Client: How does a small protein grip a site that mixes exposed strand backbone, which needs hydrogen-bond partners, with greasy side chains and charged arginines? My target is an AAA domain-containing protein from Sinosporangium album, and my binder is a 73-residue minibinder.

Target sequence: MLPSVRTFIFIAGAPGVGKSTTAQLLRDRLDSPLFEFGWIPEFRNTGTRLTTYREDEALAFENLALVAKNYARHGFKNIIITDLEDKRIGELAEVYADYDYALFTLRMKDQGLLRRVC

Starting binder: LRVALAFDIDPKPKGRPPLPPKRVYVLDDGSYVVVDADGRAEHHHRHHHHDNPDEDHIDAMVEVNRRAQAAAQ

Consultant: The binder's first strand pairs with the target strand running from Tyr101 toward Arg107, while its helix lies against target Thr22, Leu25, Leu26 and Phe104. Every structure and binding outcome here comes from prediction, and none has been measured. We compare each mutant with the baseline, meaning the best design so far.

Client: Take D10L with P53N. Binder Asp10, in the first strand, pairs backbones with target Leu103, and Pro53, in the binder's helix, rests against target Ser4.

Consultant: The predicted effect is strongly negative. The binder adopts another pose, with Leu10 only grazing target Leu66 and Arg73, although Asn53 hydrogen-bonds to target Ser4. Lost strand pairing may be the cost, but neither substitution can be blamed alone.

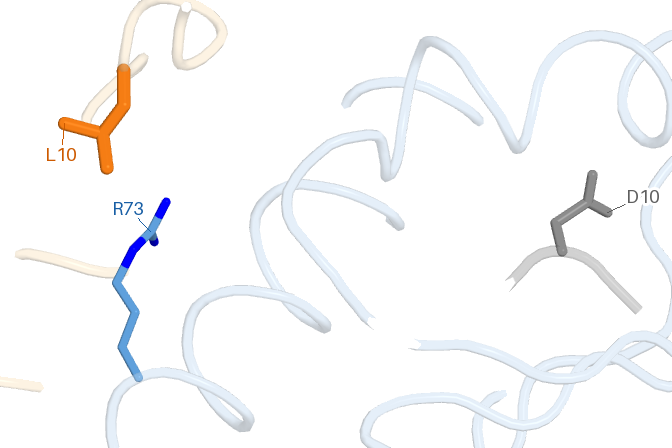
D10L near target Arg73, with the old binder laid onto the new pose, the old side chain gray, the new one orange and target residues blue. Throughout, dashed lines are the polar contacts of just the one model drawn; a bond that most other predictions lack is treated as absent in the text.

Client: What about P13F with Y25R? The binder's loop residue Pro13 skims target Arg6, Tyr99 and Asp100, and its second-strand Tyr25 leans on target Leu113.

Consultant: This pair is predicted to impair binding severely. No reliable pose emerges, so the new contacts are unknown. Losing proline's rigidity or putting charge beside a leucine could each contribute.

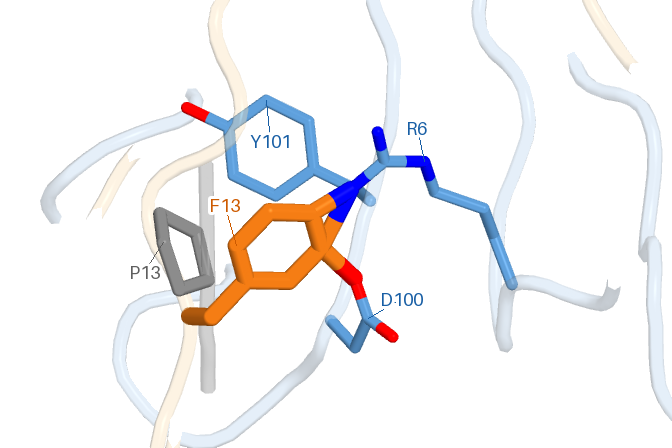
P13F with target Arg6, Asp100 and Tyr101.

Client: And A6Y with D8H? On the binder strand, Ala6 pairs backbones with target Arg107, while Asp8 pairs with target Thr105 and forms a salt bridge to that arginine.

Consultant: Predicted binding is about unchanged. Yet the binder sits differently, and neither new residue holds a steady target contact. The contacts don't explain the tie, and the baseline stays.

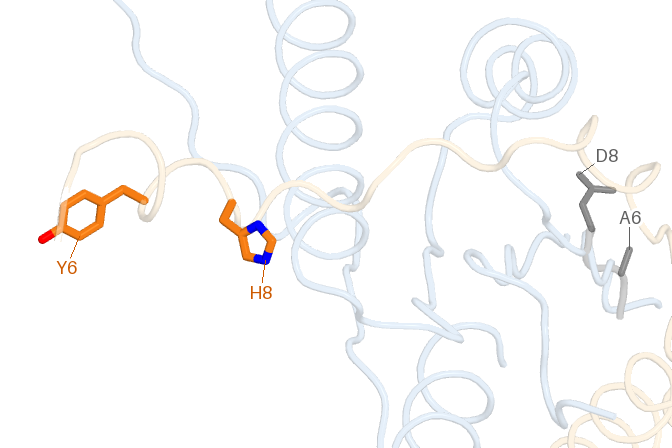
A6Y and D8H, with the old binder laid onto the new pose and no target residue near enough to draw.

Client: Suppose D10Q comes alone, at the binder aspartate that pairs with and lies against target Leu103.

Consultant: It has a large negative predicted effect. Gln10 keeps both interactions, but binder Lys12 loses target Ala93, which binder Pro13 now touches, and binder Lys14 leaves target Tyr99 and Asp100. In this background, the cost may come from rearranging the neighbouring loop.

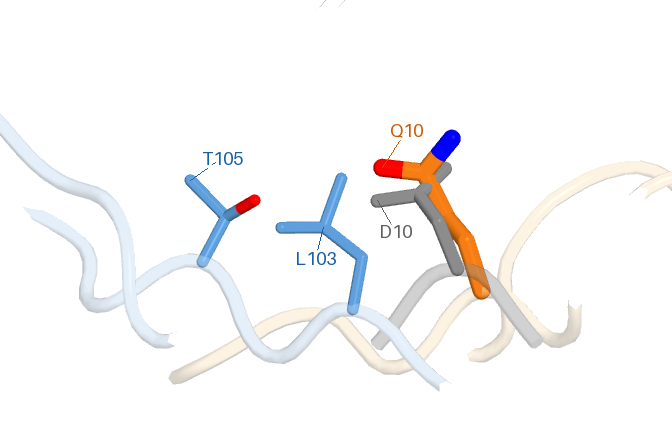
D10Q beside target Leu103 and Thr105.

Client: How does F7T with P13Y fare? The binder's strand residue Phe7 nestles against target Phe104 and Leu106, and its Pro13 has only glancing contacts.

Consultant: Together they are predicted to impair binding greatly. The pose changes, and neither replacement settles on the target. Threonine plausibly covers that hydrophobic patch less well than a phenyl ring, though the proline substitution could matter too.

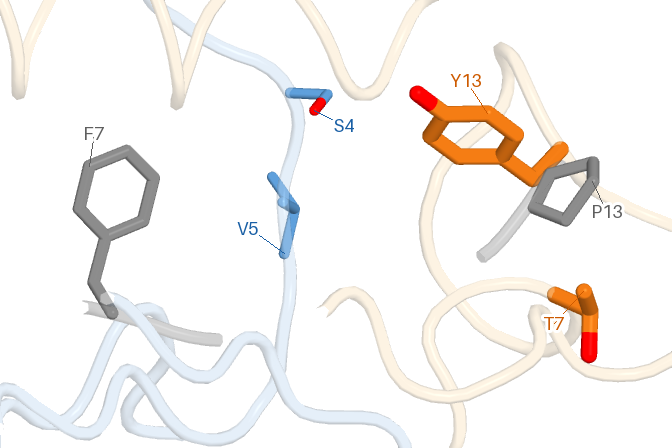
F7T and P13Y with target Ser4 and Val5, the old binder laid onto the new pose.

Client: What does I9D do? The binder's Ile9 sits on its strand, touching target Ala102 and Phe104.

Consultant: The predicted effect is roughly neutral, so it isn't kept. The binder docks differently, with no steady contact from Asp9. A carboxylate would be expected to suit that nonpolar spot poorly, which may explain the move but not the even result.

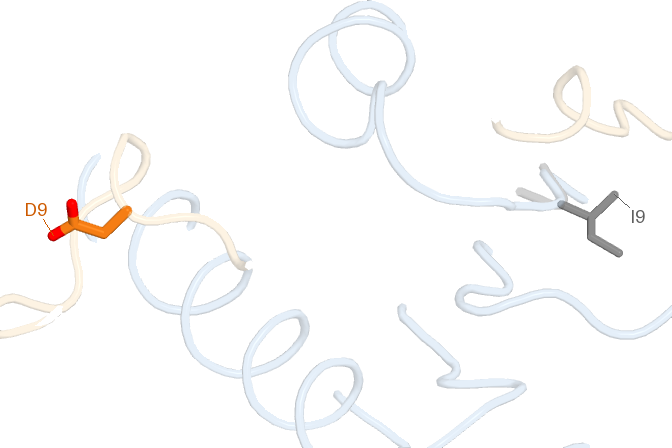
I9D, with the old binder laid onto the new pose and no target residue within drawing range.

Client: On the binder helix, consider A60Q with E63W. Ala60 touches target Arg29, and Glu63 just brushes it.

Consultant: Expected binding hardly moves. Gln60 hydrogen-bonds to that arginine and Trp63 lies against it, but binder Val64 loses touch with it, and binder Asn65 loses its hydrogen bond to target Thr22. Gains and losses may cancel.

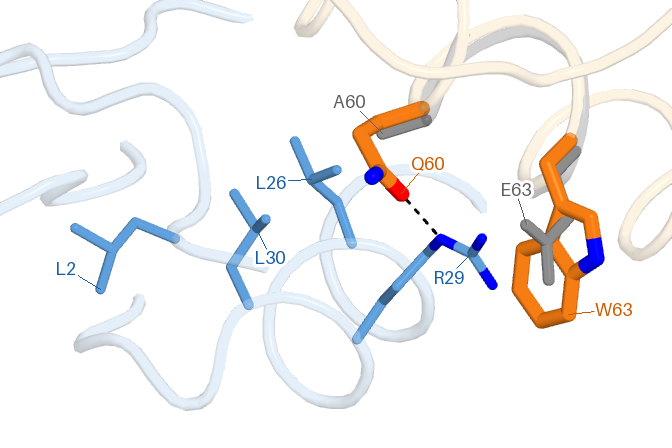
A60Q and E63W among target Leu2, Leu26, Arg29 and Leu30.

Client: What of L5F with H50F? The binder's strand residue Leu5 grazes target Arg107, and its loop residue His50 grazes target Pro3.

Consultant: No real change is predicted. Phe5 reaches target Leu106, Phe50 finds no steady partner, and binder Val64 loses target Arg29. Extra aromatic bulk here seems to bring no net benefit.

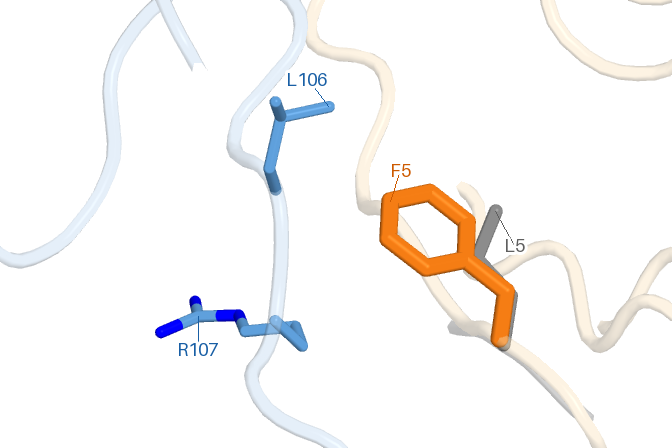
L5F beside target Leu106 and Arg107.

Client: And A4V? Binder Ala4, early in the first strand, only just reaches target Lys109.

Consultant: The predicted effect is negligible. Val4 makes no lasting target contact, probably because it lies at the fringe of the interface.

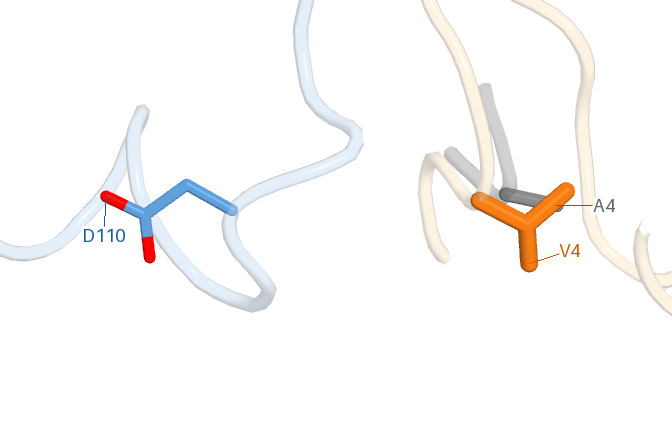
A4V near target Asp110.

Client: Take K12Q with H57T. The binder's strand residue Lys12 lies against target Ala93, Ala97 and Tyr101, hydrogen-bonds to the target backbone at Ala97 and Tyr99, and pairs backbones with Tyr101. Its helix residue His57 touches target Val5, Arg6, Ile9 and Phe104 and hydrogen-bonds to Asn78.

Consultant: This mutant is predicted to impair binding heavily. Gln12 keeps only target Tyr101, and Thr57 only target Phe104. Binder Gly15, Pro18 and Val64 also lose contacts. Both shorter side chains seem to leave their sites underfilled, but their shares can't be separated.

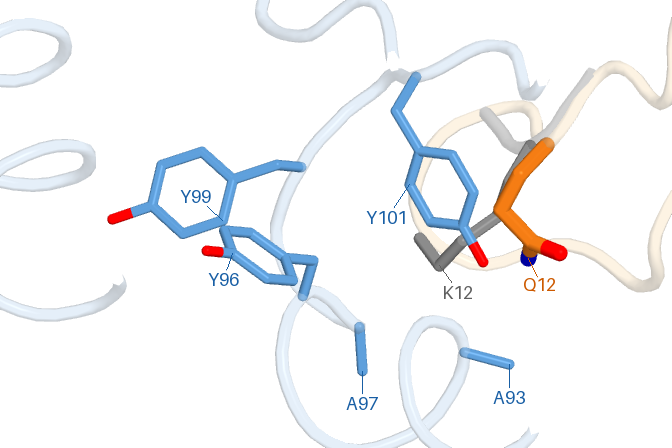
K12Q with target Ala93, Tyr96, Ala97, Tyr99 and Tyr101.

Client: What happens with D8W and H50F? Binder Asp8 pairs with target Thr105 and bridges to target Arg107, while binder His50 skims target Pro3.

Consultant: The predicted effect is sharply negative, and the binder can't be placed with confidence. Tryptophan adds bulk and cannot make the salt bridge. Still, the earlier mutant containing D8H gave up that charge and tied, so charge loss alone is a doubtful explanation.

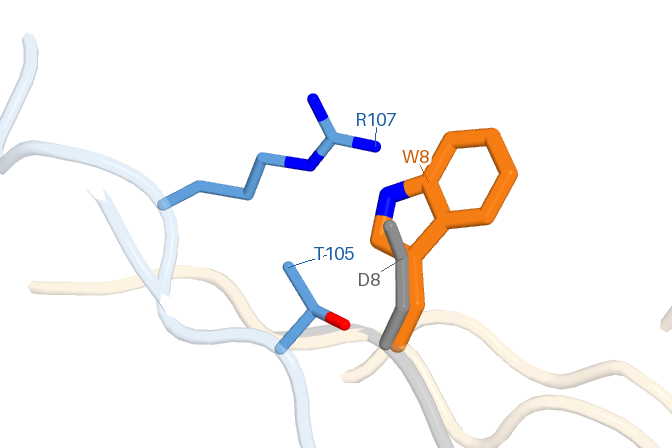
D8W beside target Thr105 and Arg107.

Client: How about N65R? Asn65, on the binder helix, hydrogen-bonds to target Thr22.

Consultant: This substitution is predicted to improve binding, and the mutant replaces the starting design as the baseline. Arg65 hydrogen-bonds to the backbone of target Val17 and lies along target Thr22 and Leu106, while binder Met61 gains target Ile11. Arginine's length probably lets its stem cover nonpolar surface as its tip reaches a loop carbonyl.

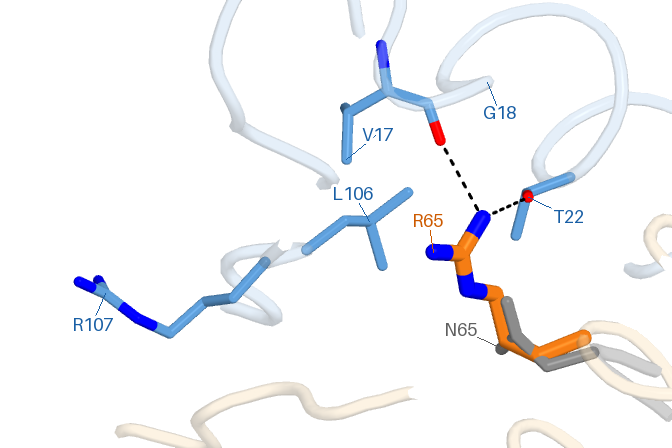
N65R among target Val17, Gly18, Thr22, Leu106 and Arg107.

Client: With Arg65 in the binder, what does A4V do? Its Ala4 still grazes target Lys109.

Consultant: Predicted binding stays level, and the substitution isn't kept. Val4 has no steady partner, and binder Asp56 loses a hydrogen bond to the backbone of target Ser4, apparently at little cost.

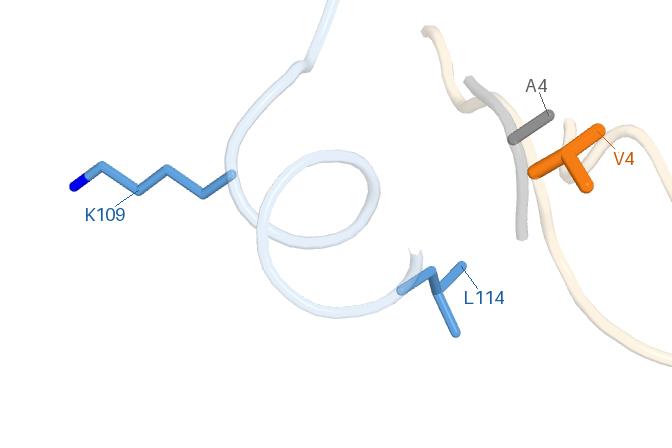
A4V with target Lys109 and Leu114.

Client: Consider K12R with R23K. Binder Lys12 bonds to the target backbone at Ala97, Tyr99 and Tyr101. Binder Arg23, on the second strand, touches the like-charged target Arg107.

Consultant: Here the predicted effect is negative. Arg12 adds hydrogen bonds to the backbone of target Ala93 and Tyr96 but no longer nestles against Ala93. Lys23 loses its packing with target Arg107 while staying near that charge, and binder Asp56 loses its bond to target Ser4. Either substitution could be responsible, and extra hydrogen bonds evidently guarantee nothing.

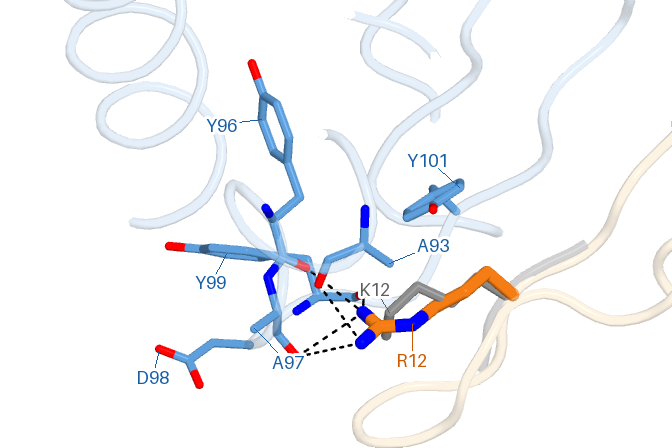
K12R with target Ala93, Tyr96, Ala97, Asp98, Tyr99 and Tyr101.

Client: What if A4V and D10Q come together? Binder Ala4 brushes target Lys109, and binder Asp10 pairs with and rests on target Leu103.

Consultant: The predicted effect is positive, and both join Arg65 in the baseline. Val4 still only brushes target Lys109, Gln10 keeps the backbone pairing without the packing, and binder Asp56 loses its bond to target Ser4. These contacts don't explain the gain. A4V alone is neutral, and D10Q is strongly unfavorable in the starting design, so glutamine's value appears to depend on the surrounding sequence.

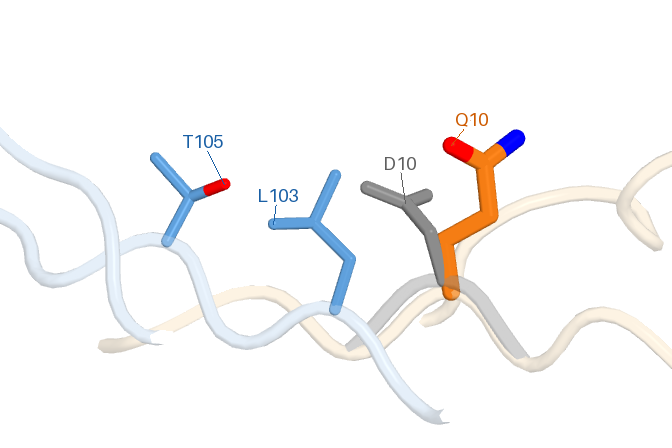
D10Q with target Leu103 and Thr105.

Client: And R2N with K12Q? The binder's loop residue Arg2 has no steady target contact, whereas its Lys12 engages target Ala93, Ala97, Tyr99 and Tyr101.

Consultant: The combination is predicted to impair binding severely. Asn2 touches target Leu114 and Arg115, and Gln12 pairs with target Leu103 instead of Tyr101. That suggests the strand has slipped, perhaps for want of the lysine's anchoring, although K12Q isn't isolated here.

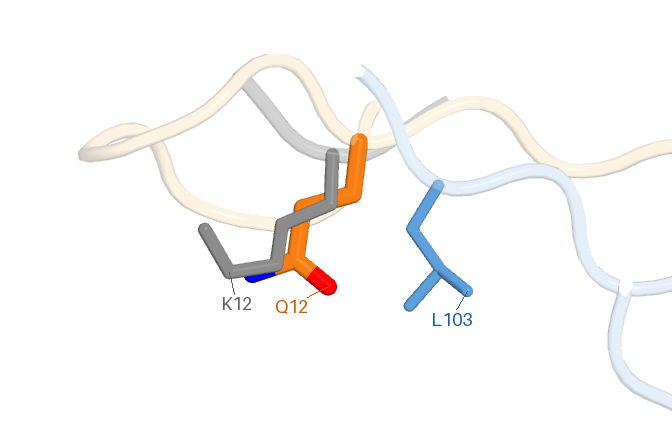
K12Q beside target Leu103, with the old binder laid onto the new pose.

Client: What about E63D? In this baseline, Glu63 on the binder helix forms a salt bridge with target Arg29.

Consultant: It makes little predicted difference, so glutamate stays. Asp63 keeps the bridge and rests against the arginine, suggesting that either acid can reach.

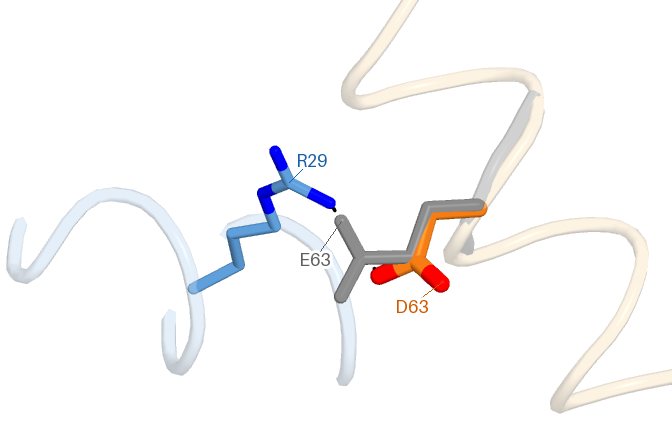
E63D facing target Arg29.

Client: How does H57Q fare? Binder His57 hydrogen-bonds to target Asn78 and the Ser4 backbone, and fits against target Val5, Arg6, Ile9 and Phe104.

Consultant: Glutamine is predicted to impair binding. It touches target Ser4 and Arg6 and hydrogen-bonds to Arg6 and Asn78, but gives up target Val5, Ile9 and Phe104. The histidine ring probably supplies hydrophobic contact that a flexible amide cannot.

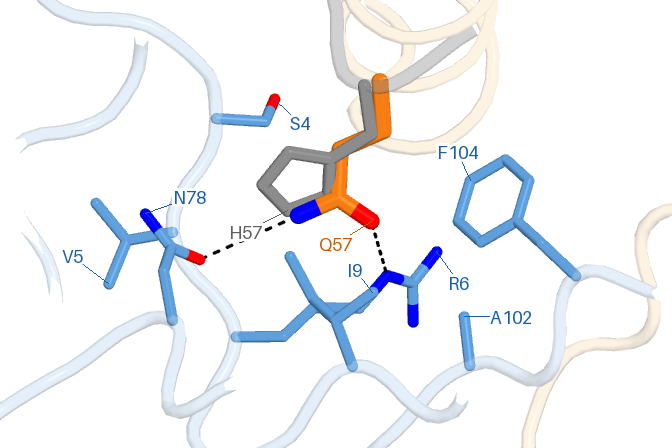
H57Q among target Ser4, Val5, Arg6, Ile9, Asn78, Ala102 and Phe104.

Client: Which design comes out best overall?

Consultant: The one carrying A4V, D10Q and N65R. Its predicted binding is far better than the starting design's, and its interface is modelled with confidence.

Final binder: LRVVLAFDIQPKPKGRPPLPPKRVYVLDDGSYVVVDADGRAEHHHRHHHHDNPDEDHIDAMVEVRRRAQAAAQ

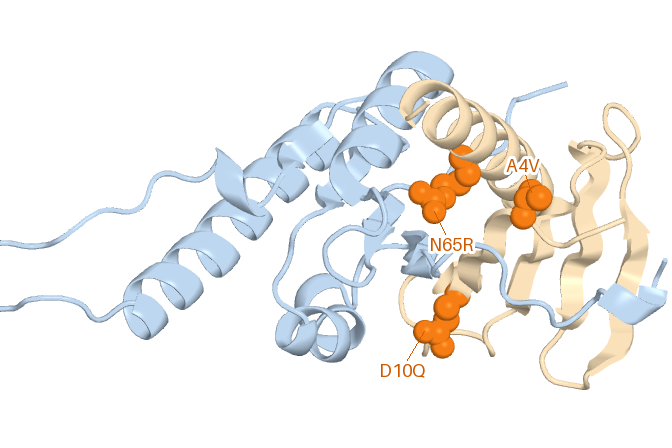
The whole final complex, with the target pale blue, the binder pale orange and the side chains that differ from the start as orange spheres.

Client: So what does this target want from a binder?

Consultant: The predictions favor a strand that pairs through binder positions 6, 8, 10 and 12 with target Arg107, Thr105, Leu103 and Tyr101. In that pose, hydrophobic binder Phe7 and Ile9 flank target Phe104, and binder Asp8 meets the charge of target Arg107, though some mutants at positions 6, 8 and 9 tie by docking differently. Lysine is favored at binder position 12, where it reaches the target's loop backbone. Glutamine at 10 is favored only alongside binder Val4 and Arg65.

On the binder helix, they favor histidine at 57, combining ring packing with hydrogen bonds, and arginine at 65, long enough to reach target Val17. Single substitutions support both choices. Nonpolar binder Met61 and Val64 cover the target helix, though neither is varied, and either acid serves at 63.

They argue against trading the ring at binder position 57 for an amide. With less certainty, since these substitutions come in pairs, they also disfavor replacing binder Lys12, shrinking Phe7, putting tryptophan at 8 or leucine at 10, and swapping Pro13 for an aromatic residue. Added aromatic bulk at binder positions 5, 50 and 63 brings no predicted gain.